Antibody substitutions at a strand surface of GldH

The antibody Fv covered a patch of strands and neighboring loops on GldH, a gliding motility lipoprotein from Pedobacter. This surface mixed aromatic side chains with arginines and offered exposed backbone for hydrogen bonding. All structures and binding outcomes described here are computational predictions, not measurements.

Target sequence: MEHQANRQANRILAILLVIMLGSCNDNNLADVNMSIPDNSWLYAKSVKTTVEIEDANANYSLSFKIRNTADYRYSNIFVIMRLKGDSLTKSTRYQFQLAKADGQWLGKGSGDLYSNSFPLLKKLRFPKIGKYEIEIEQNMRENPLLGISDIGLTLTKND

Starting Fv: VH: EVQLVESGGVVVQPGGSLRLSCAASGFTFSDYEMSWVRQAPGKGLEWVSLITSSGSNTYYADSVKGRFTISRDNSKNSLYLQMSSLRAEDTALYYCASVGYGMRPGGYYNMDVWGKGTTVTVSS VL: DIQMTQSPSSLSASVGDRVTITCQASQVIYNFLNWYQQKPGKAPKLLIYDATNLQTGVPSRFSGSGSGTDFTFTISSLQPEDIATYYCQQLPATPYTFGPGTKVDIK

Residues are numbered sequentially along each chain. At the start, light-chain CDR-L3 lay along target residues R93 to Q95, and CDR-L1 rested against target F96 and Q97. Heavy-chain D31 and E33 paired with target R141 and R93, respectively. Each round modified the best design so far, called the template, and was judged against it.

The first round combined heavy-chain D31W and G102S. D31, in CDR-H1, had made a salt bridge and a backbone hydrogen bond with target R141, while G102, in CDR-H3, had grazed target N76. The pair was strongly disfavored by the calculation, and no reliable binding geometry emerged. Losing the charge pair or restricting a flexible glycine could each have contributed.

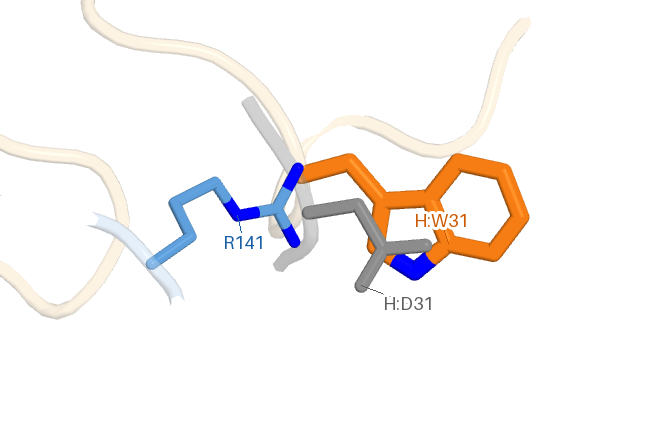
Heavy-chain D31W near target R141, with the old side chain gray, the new one orange and target residues blue. Here and below, any dashes link polar atoms that lie close in one sampled model; the text goes by what most predictions agree on, which may be fewer bonds.

Round two made heavy-chain Y59D in CDR-H2, where the tyrosine had leaned against target T92 and R93. Predicted binding was weaker, and the antibody could not be placed with confidence. A small carboxylate probably could not replace the ring's broad contact, even with an arginine nearby.

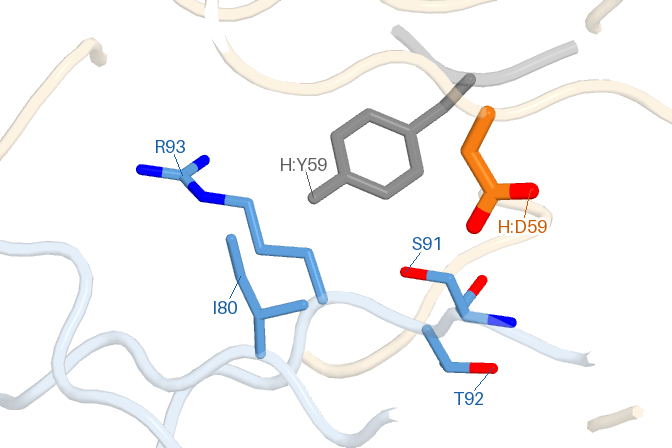
Heavy-chain Y59D with target I80, S91, T92 and R93.

In round three, heavy-chain M103S shortened a CDR-H3 side chain that had only brushed target R141. This was predicted to be tolerated, with no clear gain, so the template stayed. The serine rested against target Y74, and the methionine's bulk seemed dispensable.

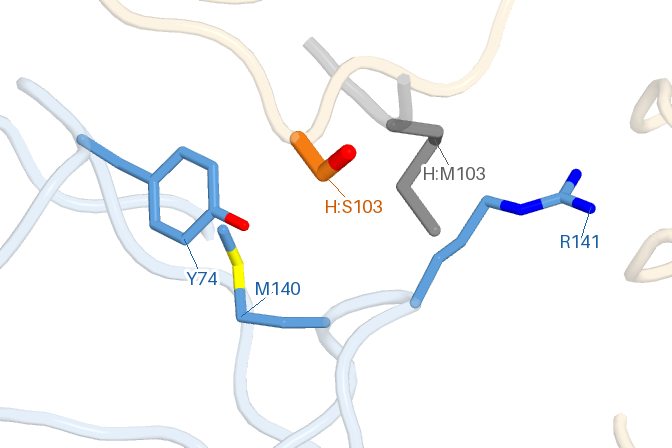
Heavy-chain M103S near target Y74 and R141, with the old binder overlaid on the new pose.

Round four paired heavy-chain M103G with light-chain F32S. M103 had little contact, whereas F32, in CDR-L1, had nestled among target N76, Q95, F96 and Q97. The combination was predicted to be severely damaging and gave no dependable pose. Loss of the phenyl ring was the likelier cause, although this round could not separate the two.

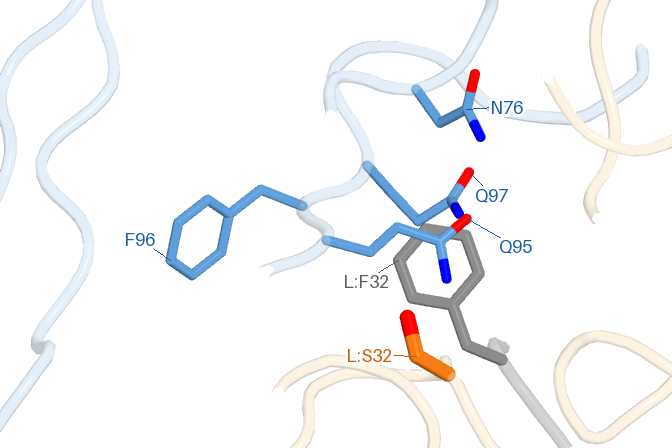
Light-chain F32S with target N76, Q95, F96 and Q97.

Round five introduced heavy-chain Y59W, replacing the tyrosine that lay against target T92 and R93. The calculation strongly favored it, and it entered the template. Tryptophan contacted target I80, S91 and R93 and hydrogen-bonded to S91, while heavy-chain N57 also reached I80. The larger ring probably spanned more of the strand surface while supplying a well-placed hydrogen-bond donor.

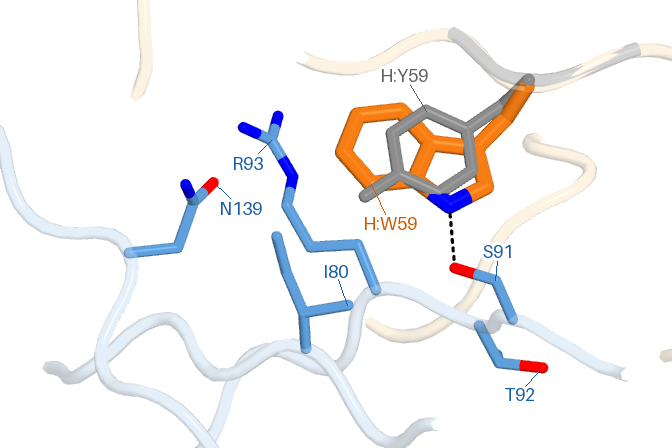
Heavy-chain Y59W with target I80, S91, T92, R93 and N139.

In round six, light-chain F32T replaced the ring lying across target N76 and Q95 to Q97. Predicted binding was weaker. Threonine retained only Q97, light-chain Y30 lost target F96, and light-chain Y96 lost its hydrogen bond to target R93. The phenylalanine apparently both filled space and steadied neighboring contacts.

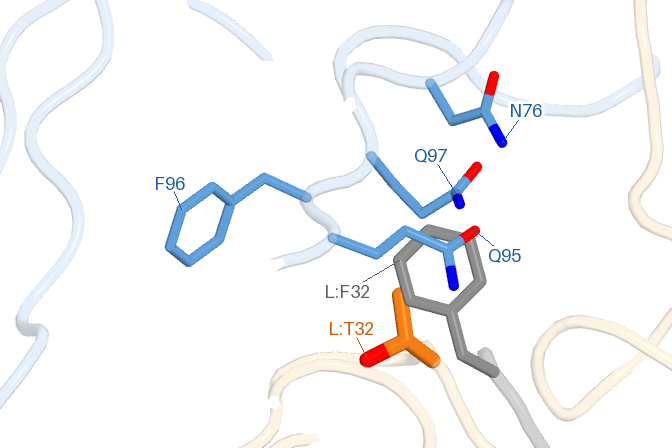
Light-chain F32T with target N76, Q95, F96 and Q97.

Round seven combined heavy-chain W59Y with light-chain F32S, altering the ring on target I80, S91 and R93 and the ring beside target Q95 to Q97. Together they were heavily disfavored by the calculation. Tyrosine kept only R93, and serine scarcely reached Q95 and Q97. Hydrogen bonds from heavy-chain N57 to target R82 and from light-chain Y96 to target R93 also disappeared. Shrinking both aromatic side chains plausibly loosened the interface in two places.

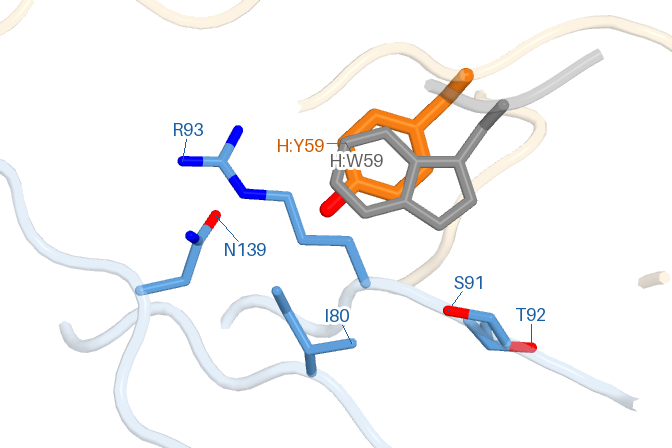
Heavy-chain W59Y with target I80, S91, T92, R93 and N139.

In round eight, heavy-chain W59Y was accompanied by heavy-chain D31S. W59 had covered target I80, S91 and R93, and D31 had paired with target R141. Predicted binding was much weaker. Serine preserved the backbone hydrogen bond to R141 but not the salt bridge, and tyrosine again contacted only R93. Because reversing round five could alone explain the decline, the value of the D31 charge remained uncertain.

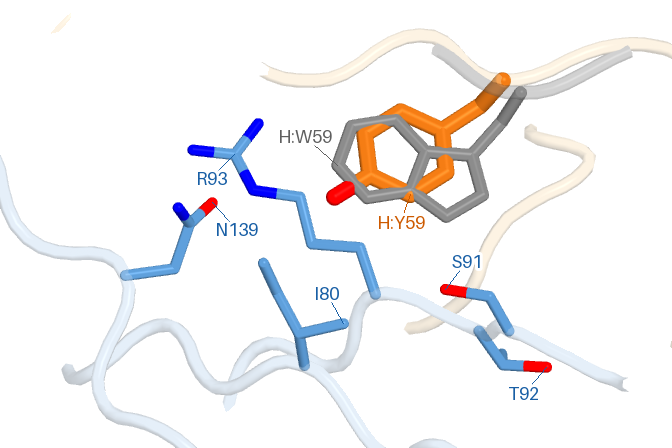
Heavy-chain W59Y beside target I80 and S91 to R93.

Round nine made light-chain T94E in CDR-L3. The threonine had formed two hydrogen bonds with the backbone of target R93, one through its own backbone. The substitution was predicted to be highly damaging. Glutamate lay against target T92 and made neither bond, and the hydrogen bonds of heavy-chain W59 and light-chain Y96 were lost too. The short hydroxyl side chain probably fitted the target's backbone in a way that a longer, charged one could not.

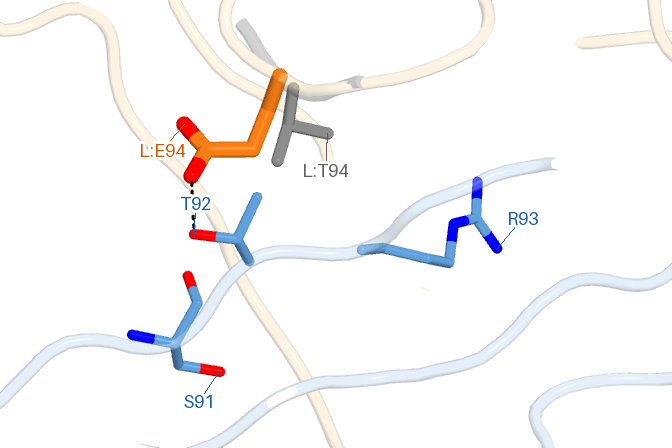
Light-chain T94E with target S91, T92 and R93.

Round ten brought together heavy-chain N57K and P105L. N57, in CDR-H2, had contacted target I80 and hydrogen-bonded to R82, while P105, in CDR-H3, had skimmed target R73 and A101. The calculation disfavored the pair. Lysine kept I80 and formed a salt bridge with target E137, but placed its positive charge near R82. Leucine remained peripheral. Trading a hydrogen bond for repulsion may have outweighed the new bridge, although neither substitution was tested alone.

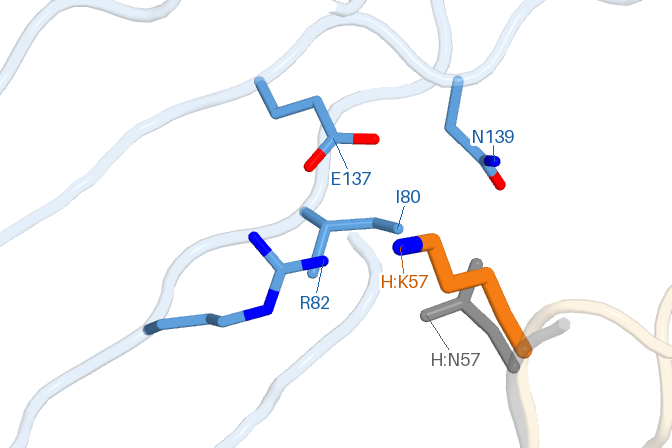
Heavy-chain N57K with target I80, R82, E137 and N139.

In round eleven, light-chain P92L changed a CDR-L3 residue whose backbone had hydrogen-bonded to that of target Q95. It was predicted to be advantageous and was carried forward. Leucine kept the bond and added contact with target F96, although light-chain Y30 lost target F118 and light-chain F32 lost target N76. The added contact, or release from proline's backbone constraint, may have explained the gain.

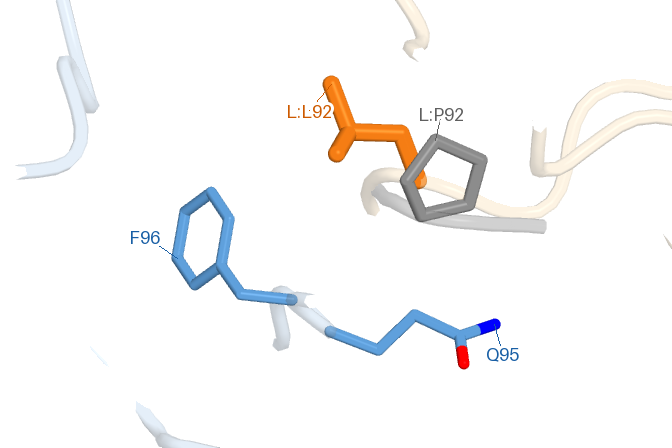
Light-chain P92L with target Q95 and F96.

Round twelve combined heavy-chain Y108I with light-chain L92Q. Y108, in CDR-H3, had no persistent target contact, while L92 had touched target F96 and paired with the Q95 backbone. Predicted binding was stronger, and both substitutions joined the template. Glutamine gave up F96 but added a second hydrogen bond to the Q95 backbone, and the contacts with target F118 and N76 returned. Isoleucine made no lasting contact. Glutamine offered the more visible explanation, but an indirect effect of I108 on its loop remained possible.

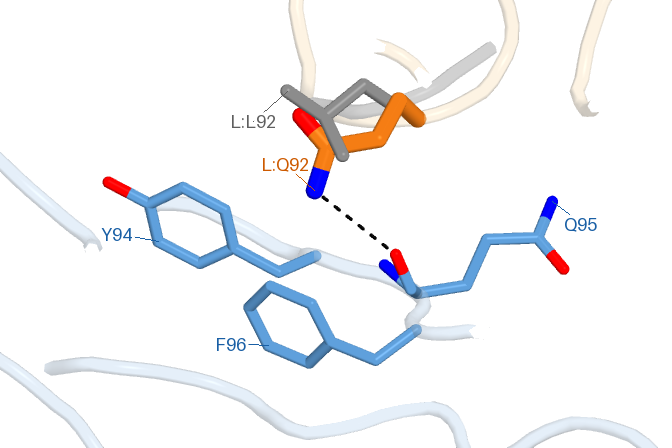
Light-chain L92Q with target Y94, Q95 and F96.

Round thirteen tested heavy-chain M103G alone, removing a side chain that now lay against target Y74. Predicted binding was essentially unchanged, and the template was retained. Glycine only grazed target R141. As with serine, methionine seemed unnecessary, which pointed further toward light-chain F32S as the problem in round four.

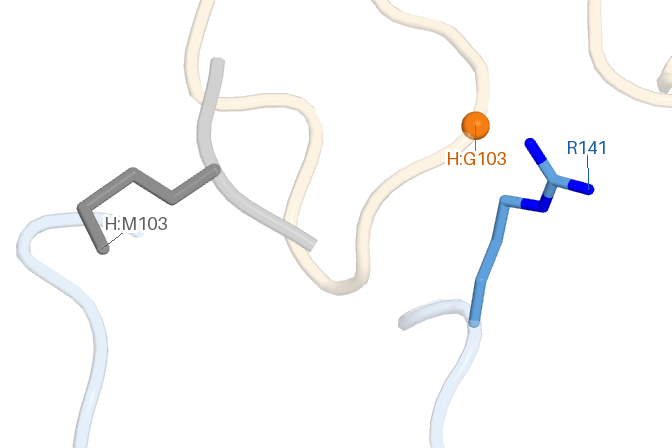
Heavy-chain M103G near target R141, with the old binder overlaid on the new pose.

In round fourteen, heavy-chain P105G replaced a proline that had lightly touched target Y74. The calculation was indifferent, so the proline stayed. Glycine had no consistent contact, suggesting that neither the ring nor its rigidity contributed much.

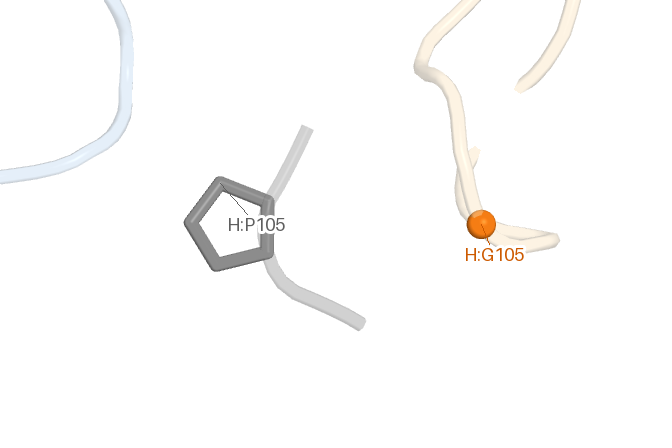
Heavy-chain P105G, with the old binder overlaid on the new pose and no target residue near enough to draw.

Round fifteen made heavy-chain R104L and P105R, both at residues that had brushed target Y74. The pair was predicted to be tolerated without benefit and was not adopted. Leucine skirted target R73, Y74 and S75, and arginine skirted Y74 and N76. Such glancing contacts probably left little room for side-chain chemistry to matter.

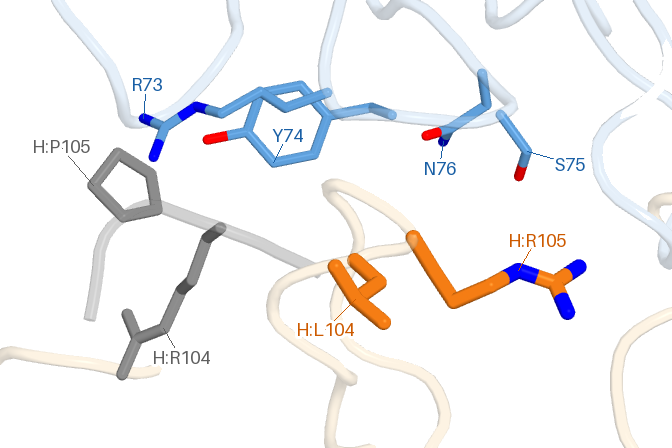
Heavy-chain R104L and P105R near target R73 to N76, with the old binder overlaid on the new pose.

The best design came from round twelve and differed from the start by heavy-chain Y59W and Y108I and light-chain P92Q. Its interface was modelled with confidence, and its predicted binding was much stronger than that of the starting Fv.

Final Fv: VH: EVQLVESGGVVVQPGGSLRLSCAASGFTFSDYEMSWVRQAPGKGLEWVSLITSSGSNTWYADSVKGRFTISRDNSKNSLYLQMSSLRAEDTALYYCASVGYGMRPGGIYNMDVWGKGTTVTVSS VL: DIQMTQSPSSLSASVGDRVTITCQASQVIYNFLNWYQQKPGKAPKLLIYDATNLQTGVPSRFSGSGSGTDFTFTISSLQPEDIATYYCQQLQATPYTFGPGTKVDIK

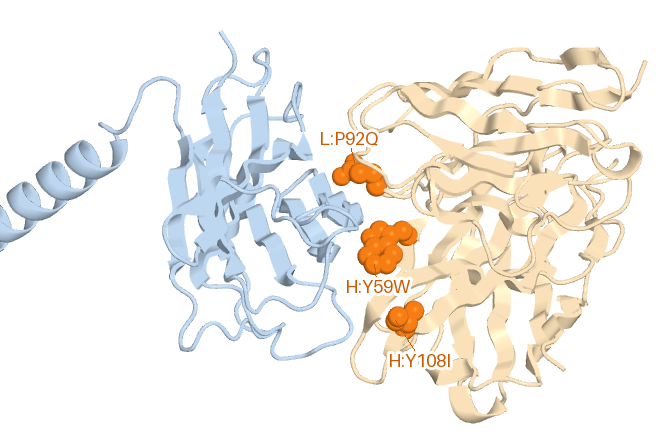
The final complex, with the target pale blue, the binder pale orange and side chains that differ from the start as orange spheres.

Overall, the predictions favored hydrogen bonding along the target's R93 to Q95 backbone, flanked by aromatic rings. Light-chain T94 suited the R93 backbone, and light-chain position 92 did better with leucine than proline, and better again with glutamine alongside heavy-chain I108. On one flank, heavy-chain position 59 preferred tryptophan, lying across target I80, S91 and R93. On the other, light-chain position 32 preferred phenylalanine against target N76 and Q95 to Q97. Acidic heavy-chain D31 and E33 faced target R141 and R93, and neutral heavy-chain N57 hydrogen-bonded to target R82, though their individual contributions were not isolated.

The calculations argued against shrinking either flanking ring, putting an acid at heavy-chain 59 or light-chain 94 merely because an arginine was near, and, less certainly, bringing a positive charge toward target R82. Heavy-chain positions 103 to 105, near target Y74, accepted varied side chains but offered no predicted gain.